Q: The target is KdsC, the 3-deoxy-D-manno-octulosonate 8-phosphate phosphatase from Selenomonadales.

Target sequence: MESWEKARQIKLLIFDVDGVLTNNQLIFSQDGEILKVFHSQDGLGINAAHKAGLRTAIITGRDSRMVRRRGEELRITDIYMGAMDKVTAYEELLQKHSLIPDETAYVGDDLNDLAVMARVGLACAVGNAVEEVKAAAHYVAIKQGGRGGVREIIEFILKNQGKWDQVVQEYRGTGPVLTRQ

Starting minibinder: MSKVSKKREKFFDNLAEIMFKRFAKKGKSAKYALSYQKSYIKRYKIFESKDEEKLFKKLFKKYLKEYKKKYGK

Folding the sequences together gives this model.
Amino acid sequence: MESWEKARQIKLLIFDVDGVLTNNQLIFSQDGEILKVFHSQDGLGINAAHKAGLRTAIITGRDSRMVRRRGEELRITDIYMGAMDKVTAYEELLQKHSLIPDETAYVGDDLNDLAVMARVGLACAVGNAVEEVKAAAHYVAIKQGGRGGVREIIEFILKNQGKWDQVVQEYRGTGPVLTRQ
Amino acid sequence: MSKVSKKREKFFDNLAEIMFKRFAKKGKSAKYALSYQKSYIKRYKIFESKDEEKLFKKLFKKYLKEYKKKYGK
């Protein structure tokens, strides 16, 4: 089954944060990580996904108030932080939303994403992903994490579901209520 | 005694149930469902043991019998 065929069945898109929604740089002070840099086009893409009926979720190993705040701002349905076992979090999402693996997609960048990527219907990698993650992916984005990679993957899914043109027309016409990016 | 935890058994039972809801919605035959099960087991690394795989096959067969009775396929 081709990646575009897999994209047609997706009802839930799951992201890692570091290296996926961000660019892999960790900005530390003596008090720990102090900043994360997100991308605004990813934010509008996530809003467009939700408008089109595509759910989103975050699974990240780090516990971060910055992630909670960004996820809440974007109205991401489920945020799993401090997840030492990403597979357990993934299985909880399947049960919570009554989904089968064929209906899920995951975006990864590093080796700790491989286990979930082996379990989803559409495994995706951002452009900065390590080679093993790209090799495991059904779709490898040209754009990098924190630089529109997630937006590219959302567009890929929605275009193959026939939903992207409707999103564009809503912005050209009356426009949806703009939420934070 | 089952070598699969109650939590894992519930997970697989729910998963099999959802699969048959999808088969019904898409009008799929029992033959399709059996082919899907074989492909699913090969494609996804969801089982932690052979006992889990055996349990899933048993649960799937339970839902398959109910499916044939309800839809005559």

A: Every structure and every effect on binding described here comes from computation, not from experiment.

Q: Predict the consequence of F11K+R22Y+Y44V for target engagement.

A: Probably far weaker engagement, with no reliable placement of the binder. In the starting design, binder F11 lies against target E91, L94 and Q95. Binder R22 forms a salt bridge with target E103 and hydrogen-bonds to the backbone of S98, despite the like charge of target K11 nearby. Binder Y44 covers target P101, D102 and R119 and hydrogen-bonds to D102. All three change together, so no single edit can be blamed. The start remains the running best.

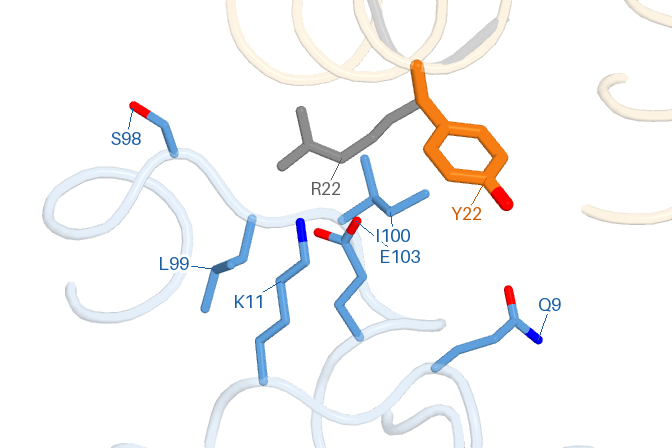
R22Y, overlaid on the earlier pose near target K11, S98 and E103, with the old side chain gray, the new one orange and target residues blue. These views use one predicted model apiece and draw its polar contacts as dashes; the text counts only contacts that most of the models share.

Q: Is the M19T mutant a weaker or stronger partner for the target?

A: Much weaker, the prediction suggests, so it is dropped. Methionine and threonine both only graze target I100, and binder Y44 even adds a contact with target G121. The contacts do not explain the loss. Perhaps threonine, branched close to the backbone, suits the binder's first helix less well.

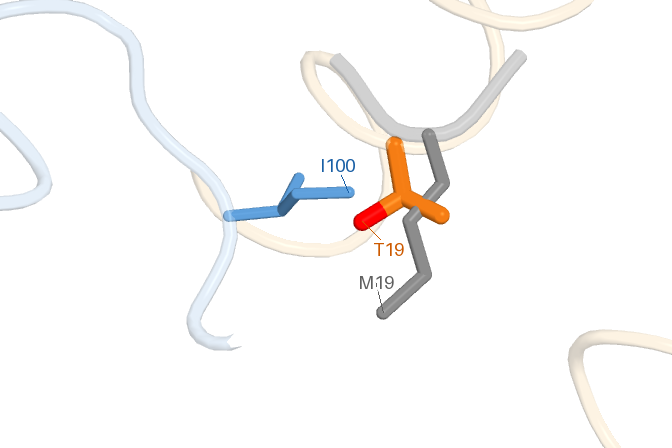
M19T beside target I100.

Q: Does L15F weaken or strengthen the binder's grip on the target?

A: It is predicted to weaken it greatly, and leucine stays. Binder L15 rests against target I100, whereas the mutant finds no dependable binding position. Both side chains are hydrophobic, so I infer that size and shape matter here too, and that a rigid ring fits poorly.

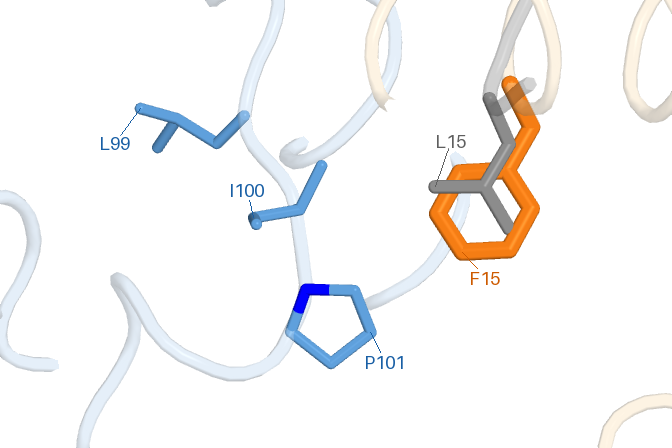
L15F with target L99, I100 and P101.

Q: Does R22H confer improved recognition of the target?

A: No, predicted recognition worsens, and arginine stays. Histidine touches target I100 but gives up the salt bridge to E103 and the hydrogen bond to the S98 backbone. Being shorter and mostly uncharged, it probably cannot replace those links. New contacts from binder Y36 to target D102 and binder Y44 to target V120 do not compensate.

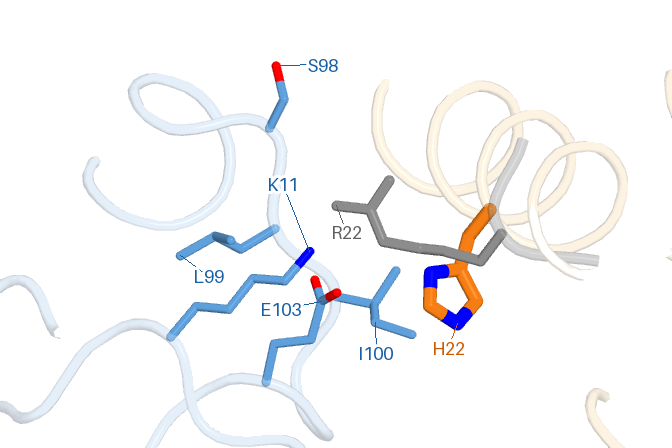
R22H among target K11, S98, I100 and E103.

Q: What should Y36D do to target engagement?

A: Probably weaken it, so the start is still the running best. Y36, in the binder's second helix, hydrogen-bonds to target D102. Aspartate makes no lasting contact, plausibly because it is short and shares the negative charge of D102. Binder Y44 picks up target V120 and G121, but that is not enough.

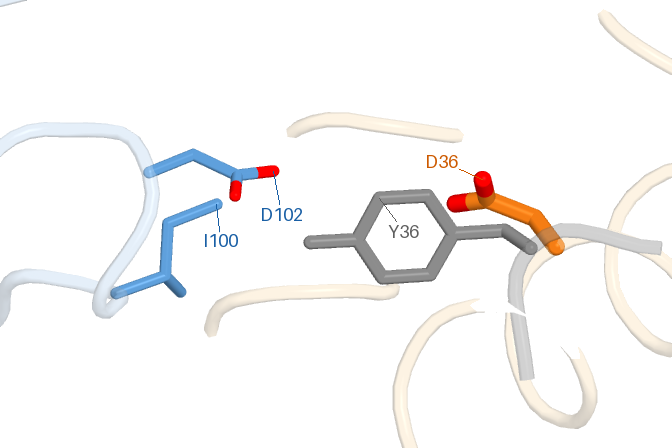
Y36D near target I100 and D102.

Q: Is the N14F mutant a weaker or stronger partner?

A: Stronger, by the prediction, and it becomes the running best. Asparagine only brushes target Q95, while phenylalanine spreads across L94, Q95 and S98, at the end of a target helix. The ring likely buries surface that the small polar side chain leaves open. Other contacts adjust: binder L15 trades target I100 for P101, binder R22 gains I100, and binder Y36 nestles against D102.

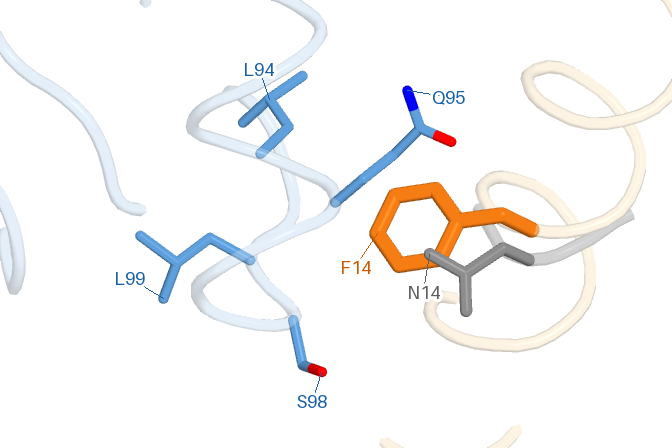
N14F with target L94, Q95, S98 and L99.

Q: Does K10N loosen or tighten the grip?

A: Neither, the modelled grip is essentially unchanged, and the edit is not kept. Neither lysine nor asparagine holds on to the target from this position. A new contact between binder I46 and target R119 brings no clear benefit.

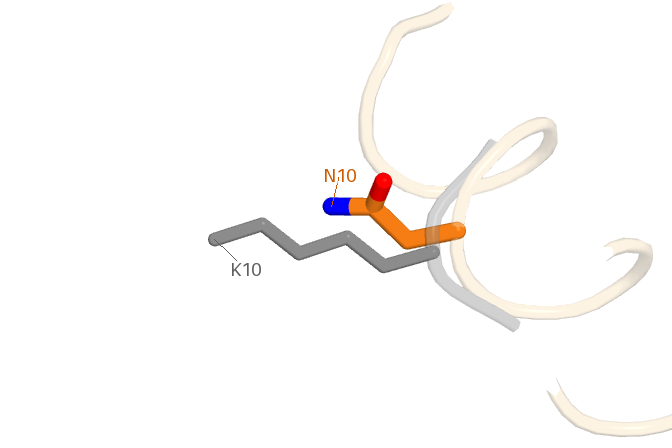
K10N, with no target residue close enough to draw.

Q: Does F14S improve recognition of the target?

A: No, computed recognition worsens, so F14 stays. Serine replaces the ring's coverage of target L94, Q95 and S98 with a glancing touch on Q95, and binder L15 loses target P101. Serine behaves much like the original asparagine, which supports the idea that this position benefits from hydrophobic bulk.

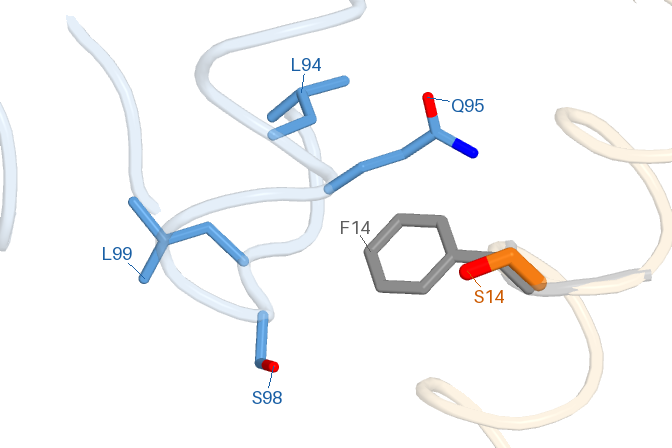
F14S facing target L94, Q95 and S98.

Q: Predict the consequence of K10N+I18Q+Y44M for engagement.

A: Probably stronger engagement, and all three edits enter the running best. Binder N10 still has no stable contact. Binder Q18 keeps target S98 but lacks isoleucine's contact with I100. Binder M44 retains target P101, R119 and V120, giving up G121 and tyrosine's hydrogen bond to D102.

These mostly lost contacts do not explain the gain, although flexible methionine may settle more easily against the target. K10N alone is neutral, which points toward I18Q, Y44M or the combination without separating them.

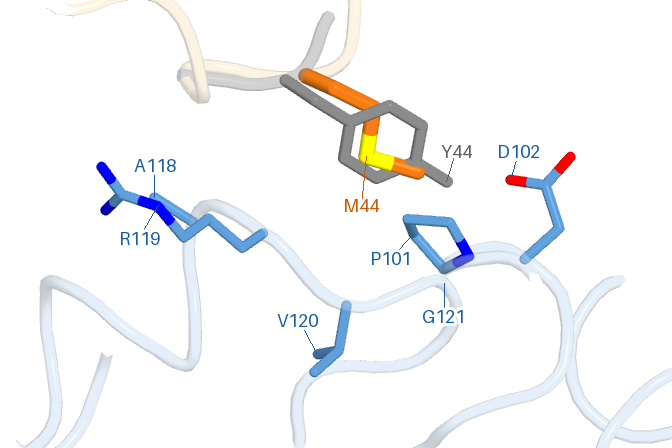
Y44M among target P101, D102, R119, V120 and G121.

Q: Is the F14A+Q18L+M44Y mutant a weaker or stronger partner?

A: Far weaker, it appears from the prediction, and none of it is kept. Alanine loses the hold that binder F14 has on target L94, Q95 and S98. Binder L18 extends from target S98 to L99 and I100, while binder Y44 meets target A118 and R119 instead of P101, R119 and V120. Given the F14S result, losing the ring probably contributes, but the other edits may share responsibility.

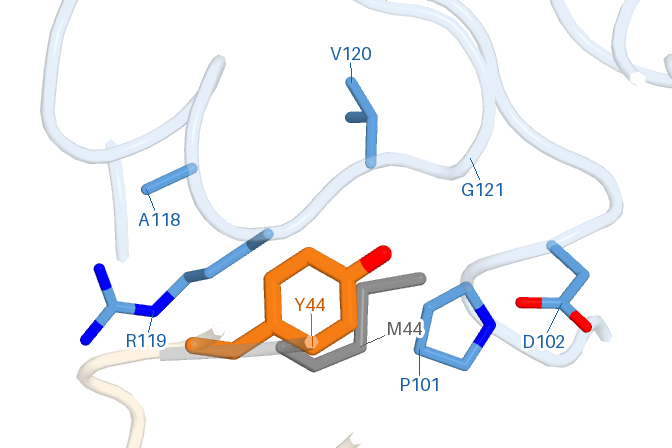
M44Y near target P101, A118, R119 and V120.

Q: Does K21I weaken or strengthen the grip?

A: Neither, the predicted grip is about the same, and the running best stands. Position 21 is in the binder's first helix, but neither side chain engages the target consistently. The added hydrophobic surface seems to have nothing to lean on.

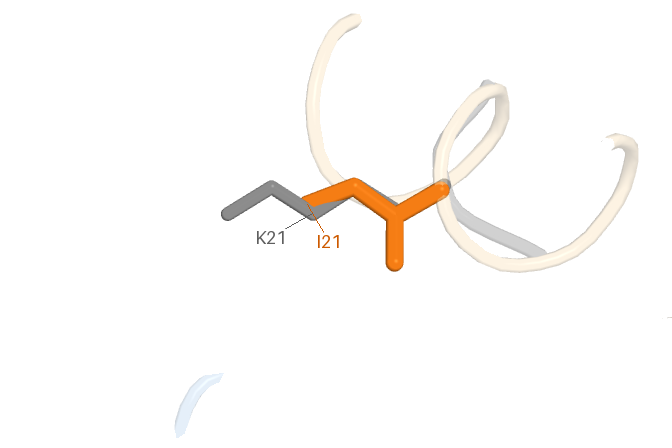
K21I, with no target residue in drawing range.

Q: Does K69E confer improved recognition?

A: No; recognition is expected to be unaffected, and the edit is left behind. This position in the binder's third helix has no persistent target contact before or after, which is probably why reversing its charge matters so little.

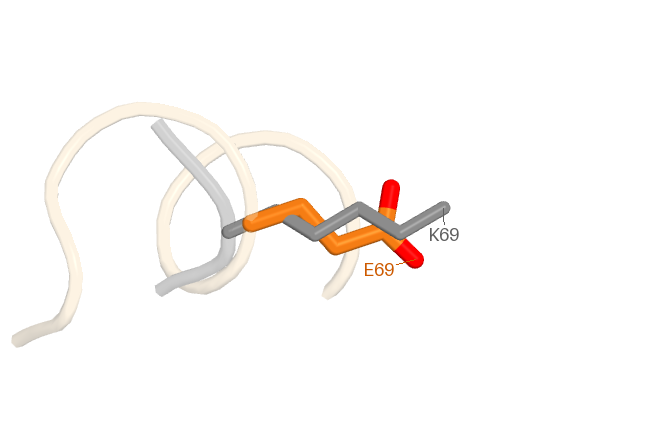
K69E, with no target residue near enough to show.

Q: What do you predict for engagement with R8M+L15Y+R22L?

A: Probably far weaker engagement, with no trustworthy model of the complex, so the running best is unchanged. Binder R8 and R22 form salt bridges with target E91 and E103, respectively, which methionine and leucine cannot do. Binder L15, lying against target P101, again becomes an aromatic residue. Each edit is a plausible cause, but their effects cannot be separated.

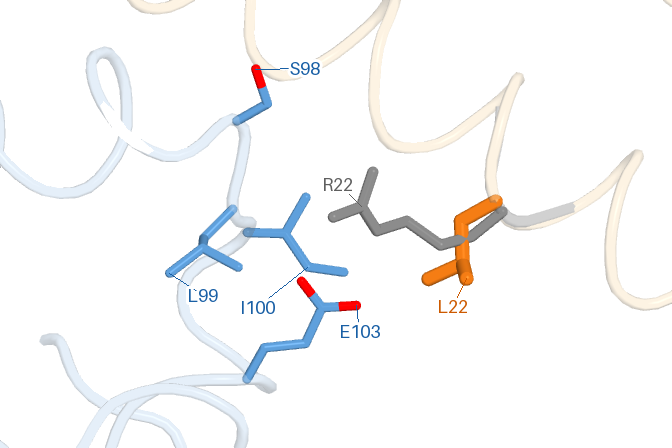
R22L, overlaid on the earlier pose near target S98, I100 and E103.

Q: On the current running best, does M19T make a weaker or stronger partner?

A: Weaker, the prediction indicates, though the drop is smaller than on the starting design. Methionine stays. Once more, both side chains merely skim target I100, so the contacts offer no explanation. A loss in both backgrounds suggests that M19 supports the binder's own structure or its fit.

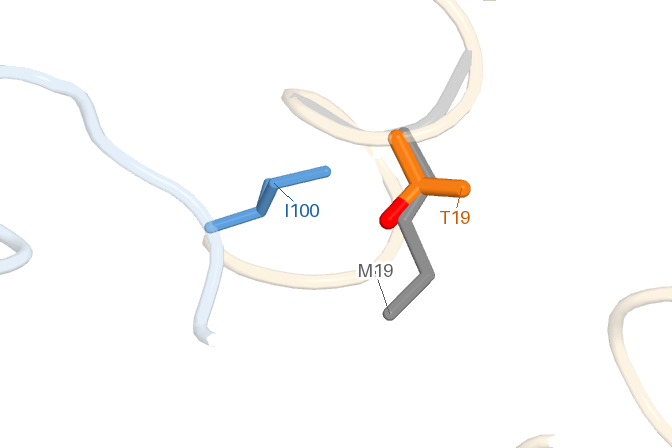
M19T next to target I100.

Q: Does L55A loosen or tighten the grip on the target?

A: Neither, the computed grip hardly changes, and the edit is not adopted. Binder position 55, in the third helix, makes no regular target contact as leucine or alanine, so trimming it appears to cost the interface nothing.

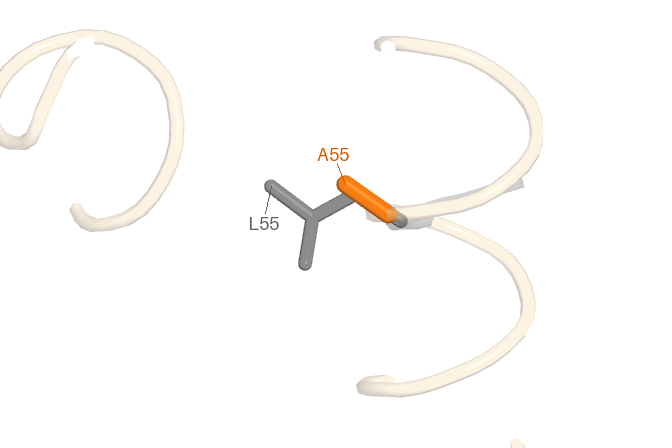
L55A, with no target residue close enough to draw.

Q: Does K7R improve recognition?

A: No; modelled recognition stays about the same, so lysine remains. Binder K7 just grazes target T88, while arginine forms a salt bridge with target E91. Binder R8 already pairs with that glutamate, so a second positive partner may add little.

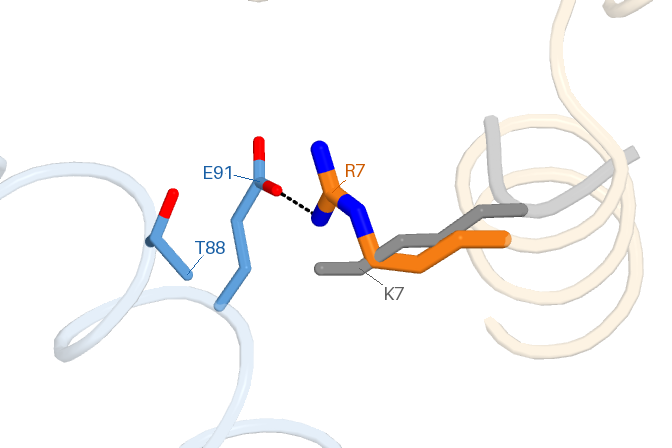
K7R with target T88 and E91.

Q: Predict the consequence of L15E for target engagement.

A: Probably far weaker engagement, and the edit is discarded. Leucine sits against target P101, while the glutamate mutant cannot be placed with confidence. Burying a charge beside the target's nonpolar I100 and P101 is likely costly. Since phenylalanine also fares badly, the position seems to need both hydrophobicity and the right size.

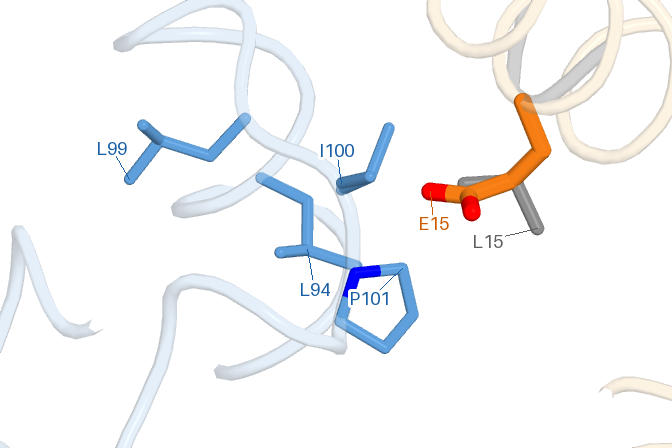
L15E, overlaid on the earlier pose near target L94, L99, I100 and P101.

Q: Is the E48Y mutant a weaker or stronger partner?

A: Stronger, according to the prediction, and it becomes the running best. Position 48 lies in a binder loop, and neither side chain makes sustained contact with the target. However, neighbouring binder F47 now meets target A118 and R119, and binder Y36 regains its snug contact with D102. Binder Y40 releases target P101, and binder M44 releases V120. The benefit therefore looks indirect, perhaps from a shift in the loop that brings F47 forward.

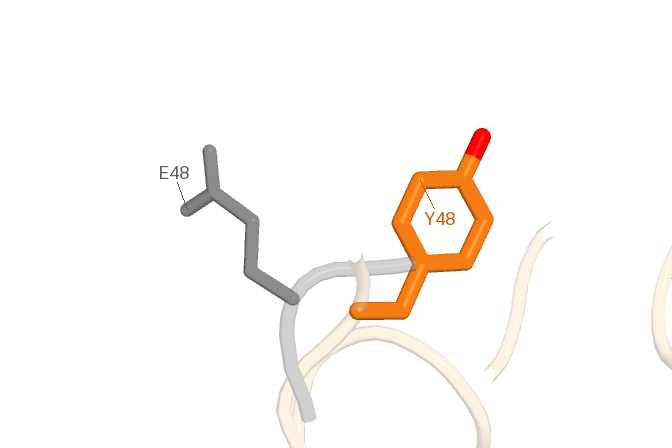
E48Y, with no target residue within drawing range.

Q: Which design is best overall?

A: The one carrying K10N+N14F+I18Q+Y44M+E48Y. It is predicted to bind far better than the start, and its interface is modelled with confidence.

Final sequence: MSKVSKKRENFFDFLAEQMFKRFAKKGKSAKYALSYQKSYIKRMKIFYSKDEEKLFKKLFKKYLKEYKKKYGK

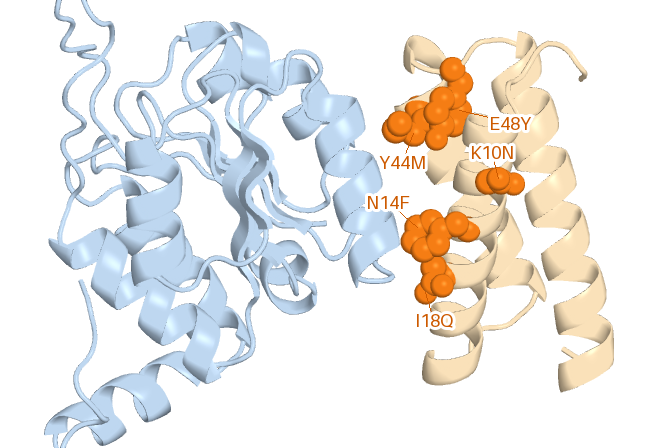
The whole final complex, with the target pale blue, the binder pale orange and side chains that differ from the start as orange spheres.

Q: What does this target want from a binder?

A: The predictions favor a hydrophobic face on the binder's first helix, flanked by arginines. Aromatic F11 and F14 cover the target helix around L94 and Q95, and leucine at 15 fits against target P101. Binder R8 pairs with target E91, while binder R22 reaches target E103 and the S98 backbone. Binder Q18 also lies against S98. F11, R8 and Q18 are never tested alone, so their individual worth is less certain.

On the second helix, the predictions favor tyrosine at 36 to hydrogen-bond with target D102. Binder R43, which is never varied, pairs with D102 and hydrogen-bonds to the backbone of target R119 and V120. Binder M44 and F47 supply nonpolar surface against R119, with F47 also meeting A118, apparently helped by tyrosine at 48.

The predictions argue against small side chains at binder position 14, rings or a negative charge at 15, threonine at 19, losing arginine at 22, and aspartate at 36. The single edits tried at 7, 10, 21, 55 and 69 make little predicted difference, even when one adds a salt bridge.